Scientist: The target is YafP, a putative N-acetyltransferase from Vibrio, or possibly one domain of it. The site is a mostly helical surface, and the binder is an antibody Fv.

Target sequence: MHDEIIITSNQNKFLPTLRQIYLASRTTTFKWLDSKQFCLADFDIDVEGEQIWVALCKGNPVGFISIWEPENFIHHLYISPEYTRKGIGARLLEFVKPRYTRLSLKCMQPNKSALNFYQSHGFISQSQHMDEFGGYHYLTYEE

Starting design: VH: QVQLVQSGAEVKKPGASVKVSCKASGYTFTKDFISWVRQAPGQGLEWMGVILPGGSTMYAQKLQGRVTMTTDTSTSTAYMELRSLRSDDTAVYYCARFDRNRMDVWGQGTTVTVSS VL: DIQMTQSPSSLSASVGDRVTITCRASEDIYKHLSWYQQKPGKAPKLLIYATDDLQTGVPSRFSGSGSGTDFTLTISSLQPEDFATYYCQQEFRGFTFGQGTKLEIK

Predicted starting complex, target first:
């Protein structure tokens, strides 16, 4: 019943929507942080130099995954709040898995939903650390 | 100290273009954004757009297709060009440093008058 | 686009008065709202960002509050230098200003 999702590389015409997805999704997800400090332009700063794959629904961006390719590091995976729980995150994650020999990421400890999501898709928590935003799991995926 | 100094007043005819400059000093121009805001006589503030450090832009929908924002990092100068001018483009044009979630330093403004 | 509506459009008040100005967004902007002050012939000046964070150098008589769609700027005791026009701006989806509120001496 749901519309077909197409995954493609980023294009300049997608940027306005990707910025909004990044801001809106982080604002609603990270309630343990002071989310009022997030801003629209954070997207452009935070993804500089990264490979971005975009999920489209009827040609409109509804989610994205960004990879820091020198380290095969998933930096961001965000879905528009209006399209969550429709399997789009899984589609993006499964799209990138065969393209890289090993993937890694950081998942904040309070974000139990994301931790469960990555673990159900074959990621394993290797260690736990602390940074300026709080505690996080370091997760890896190997084929 | 941080300053934004804009080019001088301009008088233009309908259909012409105008290019306003905004020179930054007292900080590193490579990590901040420059936003442009205009204000018609007796009217409120209207956001026009912003240019980001990588050269990406966001423009107000109303102005899409008529506005171009650029920077020259070697001179620490931002530019805003508005084309196909109409009389309702008469306004004071401001540049402002955009530090993520706020416009904290503003230029002095540039008056552009469009009249036949 | 998110529309921002300020109330009132203008008001008169006396030095020492407590003044509130409201700003309503057409959709949820969480706390991504700033307040600016503008005096005639001058560039705008940032007062408050992120709803309630006071910009450096702004007197503590200024405060902001709200979330979602309804926001308020409060001046607890007006001073002569506070007579100006005040603008809210959303920064959640684009950067839309409200139409302004002119604060005049009574």
């Amino acid at each position: 019943m749901h519309d077909e999702i197409i995954i493609t590389s980023n294009q300049n015409k997608f940027l306005p929507t990707l910025r909004q997805i990044y801001l809106a999704s982080r604002t609603t997800t990270f309630k343990w942080l002071d989310s009022k400090q997030f801003c629209l332009a954070d997207f452009d700063i935070d993804v500089e130099g990264e490979q971005i794959w975009v999920a489209l629904c009827k040609g409109n961006p509804v989610g994205f995954i960004s990879i820091w390719e020198p380290e095969n590091f998933i930096h961001h995976l965000y879905i528009s709040p209006e399209y969550t729980r429709k399997g789009i995150g899984a589609r993006l994650l499964e799209f990138v898995k065969p393209r890289y020999t090993r993937l890694s990421l950081k998942c904040m400890q309070p974000n139990k939903s994301a931790l469960n999501f990555y673990q159900s898709h074959g990621f394993i928590s290797q260690s736990q650390h602390m940074d300026e935003f709080g505690g996080y799991h370091y997760l890896t995926y190997e084929e | 100290q941080v300053q934004l100094v804009q080019s001088g007043a301009e008088v233009k005819k309908p259909g012409a273009s105008v290019k306003v400059s905004c020179k930054a000093s007292g900080y590193t121009f490579t990590k901040d954004f420059i936003s442009w805001v205009r204000q018609a006589p007796g009217q409120g503030l209207e956001w026009m757009g912003v240019i980001l450090p990588g050269g990406s832009t966001m423009y107000a929908q109303k102005l899409q297709g008529r506005v171009t924002m650029t920077t020259d990092t070697s001179t620490s100068t931002a530019y805003m060009e508005l084309r196909s001018l109409r009389s309702d483009d008469t306004a004071v044009y401001y540049c402002a440093r955009f530090d993520r979630n706020r416009m904290d330093v503003w230029g002095q403004g540039t008056t552009v008058t469009v009249s036949s | 686009d998110i529309q921002m509506t300020q109330s009132p459009s203008s008001l008169s008040a006396s030095v020492g008065d407590r003044v509130t100005i409201t700003c309503r967004a057409s959709e949820d902007i969480y706390k991504h709202l700033s307040w600016y002050q503008q005096k005639p012939g001058k560039a705008p000046k940032l007062l408050i960002y992120a709803t309630d964070d006071l910009q450096t150098g702004v007197p503590s008589r200024f405060s902001g509050s709200g979330s979602g769609t309804d926001f308020t700027l409060t001046i607890s005791s007006l001073q002569p230098e506070d007579f100006a026009t005040y603008y809210c701006q959303q920064e959640f989806r684009g950067f839309t200003f409200g139409q302004g509120t002119k604060l005049e001496i009574k």

Colleague: All structures and binding effects here are computed predictions, not measurements. HC and LC mark the binder's heavy and light chains, each numbered sequentially. Mutations go into the template, meaning the best design so far.

Scientist: LC E91, in CDR-L3, only grazes target L23 and L40. What does LC E91→L do?

Colleague: The modelled interface deteriorates sharply, leaving no reliable pose. Such faint contacts don't explain that, though glutamate may support the loop's shape.

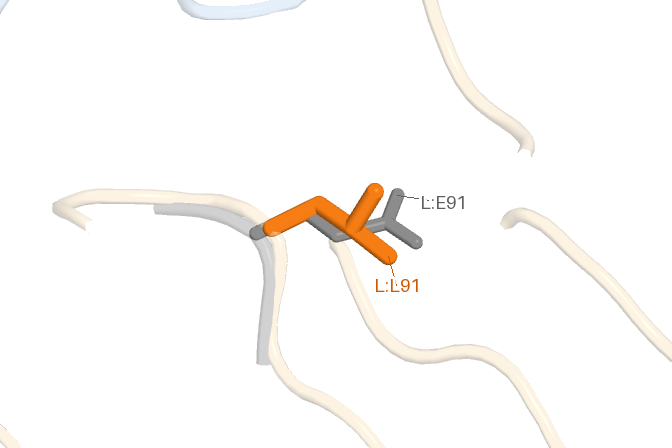
LC E91→L is overlaid on the template's pose, with the old side chain gray, the new one orange, and no target residue (blue in close-ups) near enough to draw. Dashes in these pictures mark polar contacts in a single prediction; the text counts only contacts that most of the models share.

Scientist: And HC N101→R, where the CDR-H3 asparagine rests against target C39?

Colleague: The modelled interface improves, and this becomes the template. Arginine still meets C39, while HC R100 gains target I45 and LC Y30 loses target T28. The longer side chain may settle the loop differently.

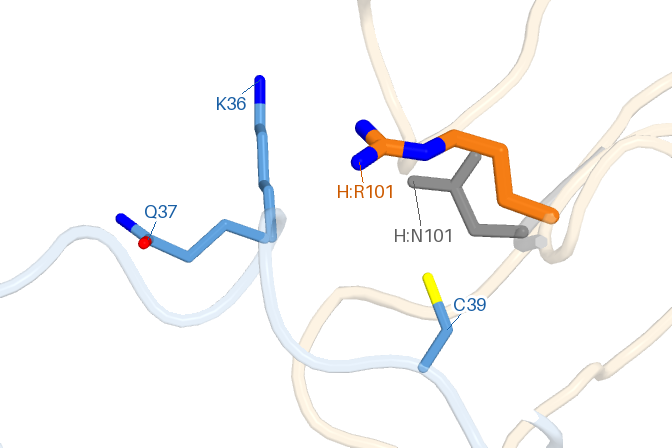
HC N101→R is shown with target K36, Q37 and C39.

Scientist: HC G54, in CDR-H2, has no lasting target contact. What about HC G54→R?

Colleague: The modelled interface is essentially unchanged, so the template stays. Arginine packs against target E48 and forms a salt bridge, but the cost of desolvating and ordering it may cancel the benefit.

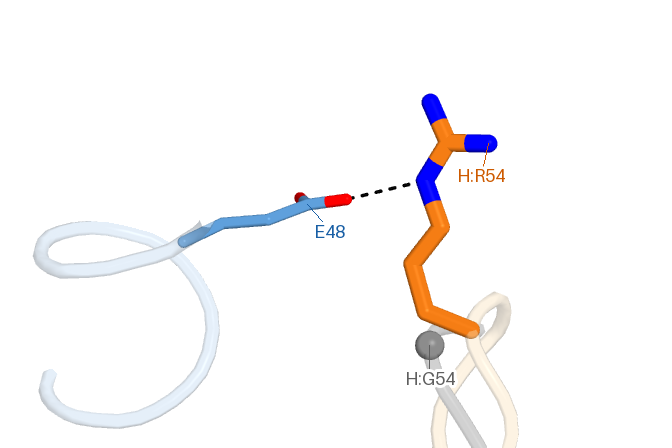
HC G54→R is shown with target E48.

Scientist: LC D53, in CDR-L2, forms a salt bridge with target K36, and LC E91 brushes target L40. How does LC D53→G with LC E91→F fare?

Colleague: The modelled interface deteriorates badly, and the binder has no dependable placement. Glycine cannot pair with lysine, and position 91 again turns hydrophobic. Either could be responsible.

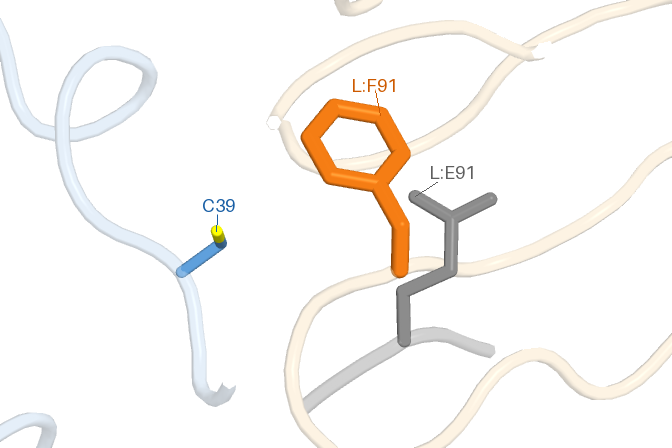
LC E91→F is shown with target C39.

Scientist: What about HC R101→K with LC G94→N? The arginine lies against target C39, and the CDR-L3 glycine just reaches target L40.

Colleague: Together they make the modelled interface deteriorate severely, with no convincing pose. Lysine keeps the charge but lacks arginine's flat guanidinium group, and asparagine may crowd a turn suited to glycine. Their effects can't be separated.

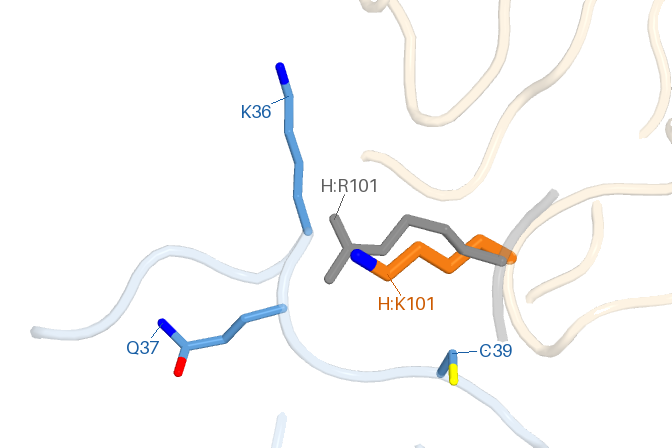
HC R101→K is shown with target K36, Q37 and C39.

Scientist: LC F92, in CDR-L3, covers target Q20, L23 and A24. What follows from LC F92→D?

Colleague: A large deterioration of the modelled interface. Aspartate only skims target Q20, L23 and L40, and HC M58 loses L40. LC Y30 gains a hydrogen bond to target S35 and LC H32 reaches L23, but a small charged group probably suits this largely nonpolar helix face poorly.

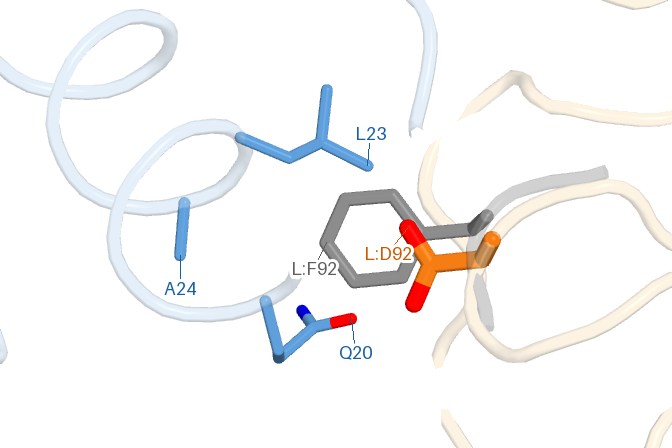
LC F92→D is shown with target Q20, L23 and A24.

Scientist: Suppose that same ring changes by LC F92→Q, alongside LC Y30→R, whose CDR-L1 tyrosine leans on target T27.

Colleague: The modelled interface deteriorates greatly, and no trustworthy pose emerges. Replacing two aromatic rings with flexible polar chains plausibly strips packing from the helix, though neither mutation is isolated.

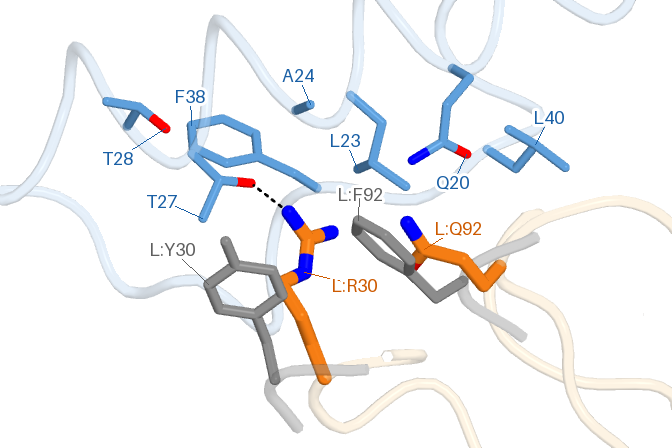
LC F92→Q and LC Y30→R are shown with target Q20, L23, A24, T27, T28, F38 and L40.

Scientist: HC R100, in CDR-H3, contacts target C39 and I45 and forms a salt bridge with target D42. What if HC R100→L accompanies LC Y30→Q, at the contact with target T27?

Colleague: Here the modelled interface deteriorates steeply, with the binder's position uncertain. Leucine cannot make the salt bridge and glutamine lacks tyrosine's broad ring, so both may contribute.

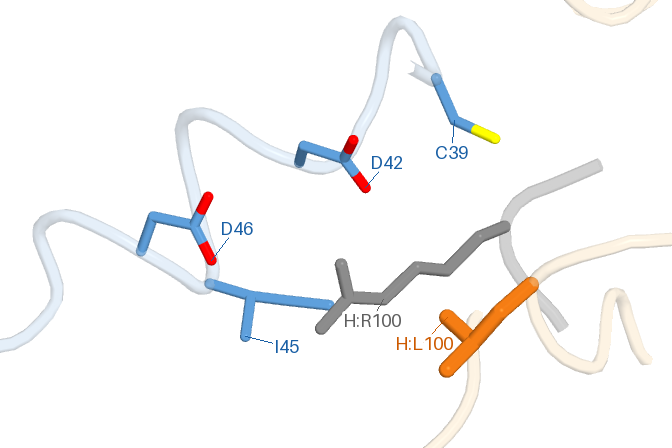
HC R100→L is overlaid on the template's pose with target C39, D42, I45 and D46.

Scientist: Neither HC P53 nor HC G54 steadily touches the target from CDR-H2. How about HC P53→H with HC G54→R?

Colleague: The modelled interface improves, and both enter the template. Arginine pairs with target E48, while histidine lightly touches target I45 and E48. HC L52 takes over target A41 from HC F33, and the LC A50 backbone gains a hydrogen bond to target K36. Since this arginine alone makes little difference, replacing proline seems to matter, perhaps by relaxing the loop. Whether histidine would help alone is unknown.

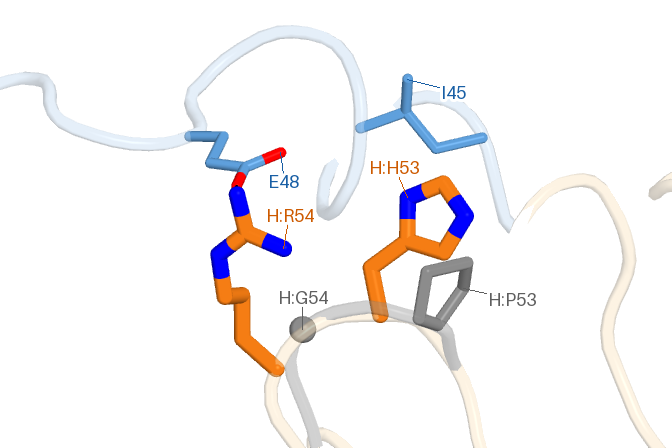
HC P53→H and HC G54→R are shown with target I45 and E48.

Scientist: What does LC D53→S do, at the salt bridge with target K36?

Colleague: The modelled interface deteriorates markedly. Serine hardly reaches K36, and the LC A50 backbone bond disappears, although LC Y30 and LC F92 gain packing on target T28 and Q20. The lysine apparently needs this negative charge even with LC D52 nearby.

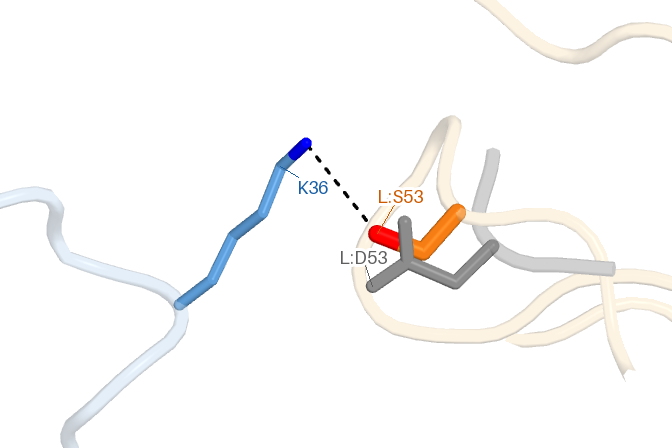
LC D53→S is shown with target K36.

Scientist: Take HC R100→Y with LC F92→L. The arginine engages target C39, D42 and I45, and the phenylalanine sits on target L23 and A24.

Colleague: With that pair the modelled interface deteriorates heavily, and no pose is credible. Tyrosine lacks the charge to complement D42, and leucine offers less surface than phenylalanine. Either loss might account for it.

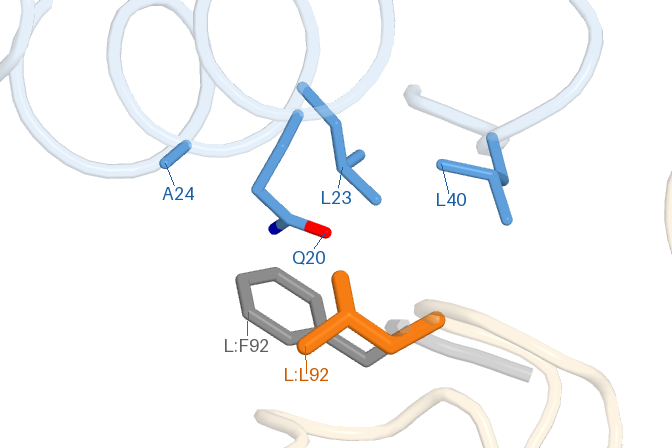
LC F92→L is overlaid on the template's pose with target Q20, L23, A24 and L40.

Scientist: LC R93, in CDR-L3, lies against target Q20. What happens with LC R93→Y?

Colleague: This design improves the modelled interface and becomes the template. Tyrosine meets the same Q20, so the contacts don't explain the gain. A rigid ring may give glutamine a better surface to rest on.

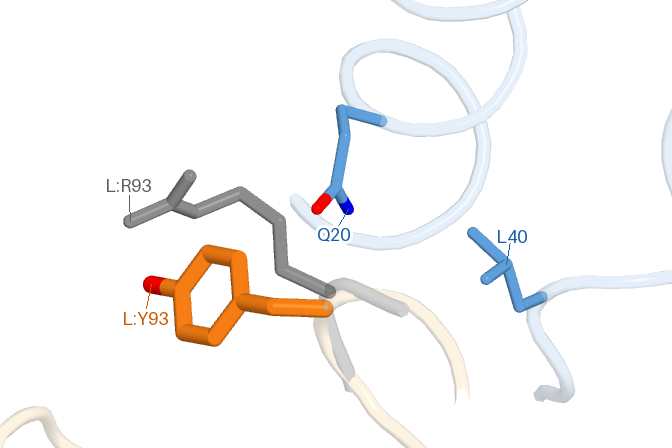
LC R93→Y is shown with target Q20 and L40.

Scientist: And LC A50→P? That CDR-L2 alanine holds target K36 through packing and a backbone hydrogen bond.

Colleague: The modelled interface deteriorates sharply. Proline keeps the packing but loses the bond, possibly because its ring constrains the backbone. HC R100 also loses target C39, and LC F92 its backbone bond to target Q20. New contacts from HC F98 to target A41 and HC R101 to the target Q37 backbone don't compensate.

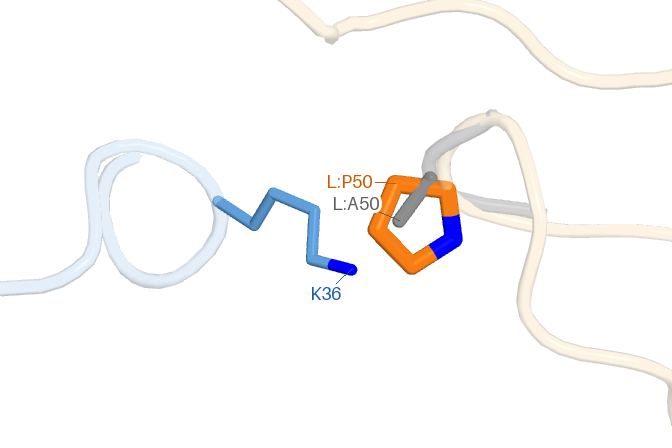
LC A50→P is shown with target K36.

Scientist: HC F98, in CDR-H3, makes glancing contact with target A41. How does HC F98→I fare?

Colleague: The modelled interface deteriorates. Isoleucine has no stable target contact, HC M58 loses A41, and HC R100 loses target I45. HC F33 regains A41, and HC H53 and HC S56 add hydrogen bonds to target E48 and R19. The ring may serve mainly to position its neighbours.

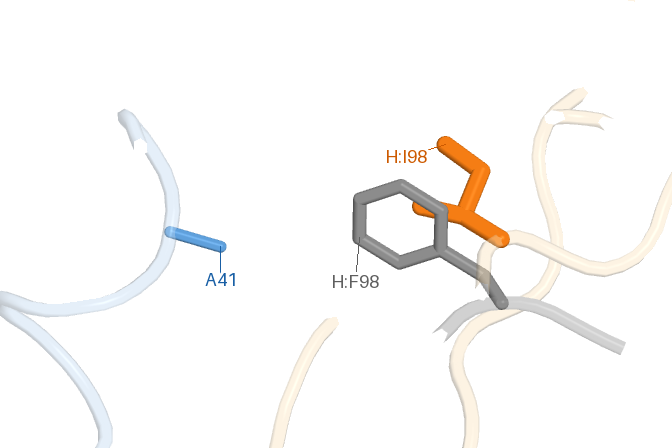
HC F98→I is shown with target A41.

Scientist: What about HC L52→V, where the CDR-H2 leucine touches target A41 and D44?

Colleague: The modelled interface holds about level, and the template keeps leucine. Valine retains only D44, and LC F92 loses its backbone bond to target Q20. Meanwhile HC H53 settles against target I45 and E48, hydrogen bonding to the latter, which may balance the losses.

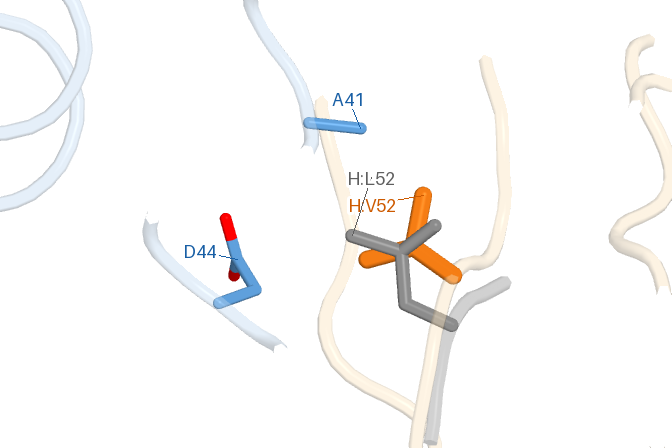
HC L52→V is shown with target A41 and D44.

Scientist: HC S56, in CDR-H2, hydrogen bonds to target D44, and LC Y93 rests on target Q20. What comes of HC S56→H with LC Y93→S?

Colleague: The modelled interface deteriorates greatly. Histidine keeps the D44 bond and adds target L15, but serine only grazes target Q20 and L40, and the LC F92 backbone bond to Q20 goes. Losing tyrosine's packing is a plausible cause, though histidine could share the blame.

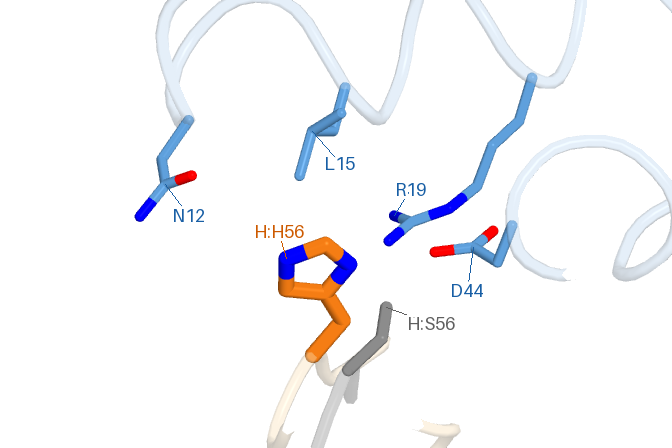
HC S56→H is shown with target N12, L15, R19 and D44.

Scientist: Which design is best overall?

Colleague: The one carrying HC P53→H, HC G54→R, HC N101→R and LC R93→Y. Its modelled interface is confidently predicted and greatly improved over the start.

Final design: VH: QVQLVQSGAEVKKPGASVKVSCKASGYTFTKDFISWVRQAPGQGLEWMGVILHRGSTMYAQKLQGRVTMTTDTSTSTAYMELRSLRSDDTAVYYCARFDRRRMDVWGQGTTVTVSS VL: DIQMTQSPSSLSASVGDRVTITCRASEDIYKHLSWYQQKPGKAPKLLIYATDDLQTGVPSRFSGSGSGTDFTLTISSLQPEDFATYYCQQEFYGFTFGQGTKLEIK

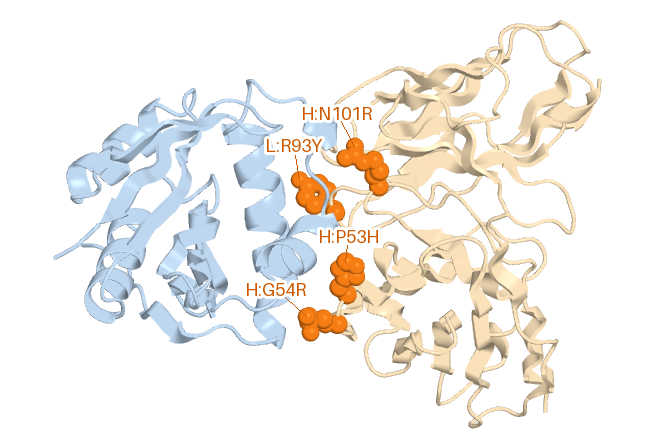
The whole final complex shows the target in pale blue and the binder in pale orange, with side chains that differ from the start as orange spheres.

Scientist: So what does this target want from a binder?

Colleague: The predictions favor matched charges. Target K36 takes the acidic LC D52 and LC D53, plus a backbone bond from LC A50. Target D42 and E48 take HC R100 and HC R54, although R100 is never changed alone and R54 comes with a gain only beside HC H53. Arginine is also favored at HC 101, against target C39.

Along the target helix from Q20 to T27, they favor aromatic rings, most clearly LC F92 and LC Y93, and less certainly LC Y30. Nonpolar HC F33, HC L52, HC M58 and LC F95 cover the patch formed by target L40, A41 and I45.

They disfavor removing the charge at LC 53, or placing aspartate at LC 92, proline at LC 50 or a hydrophobic residue at LC 91. LC E91 and HC F98 both appear worth keeping, so faint contact with the target doesn't mean a position is free to change.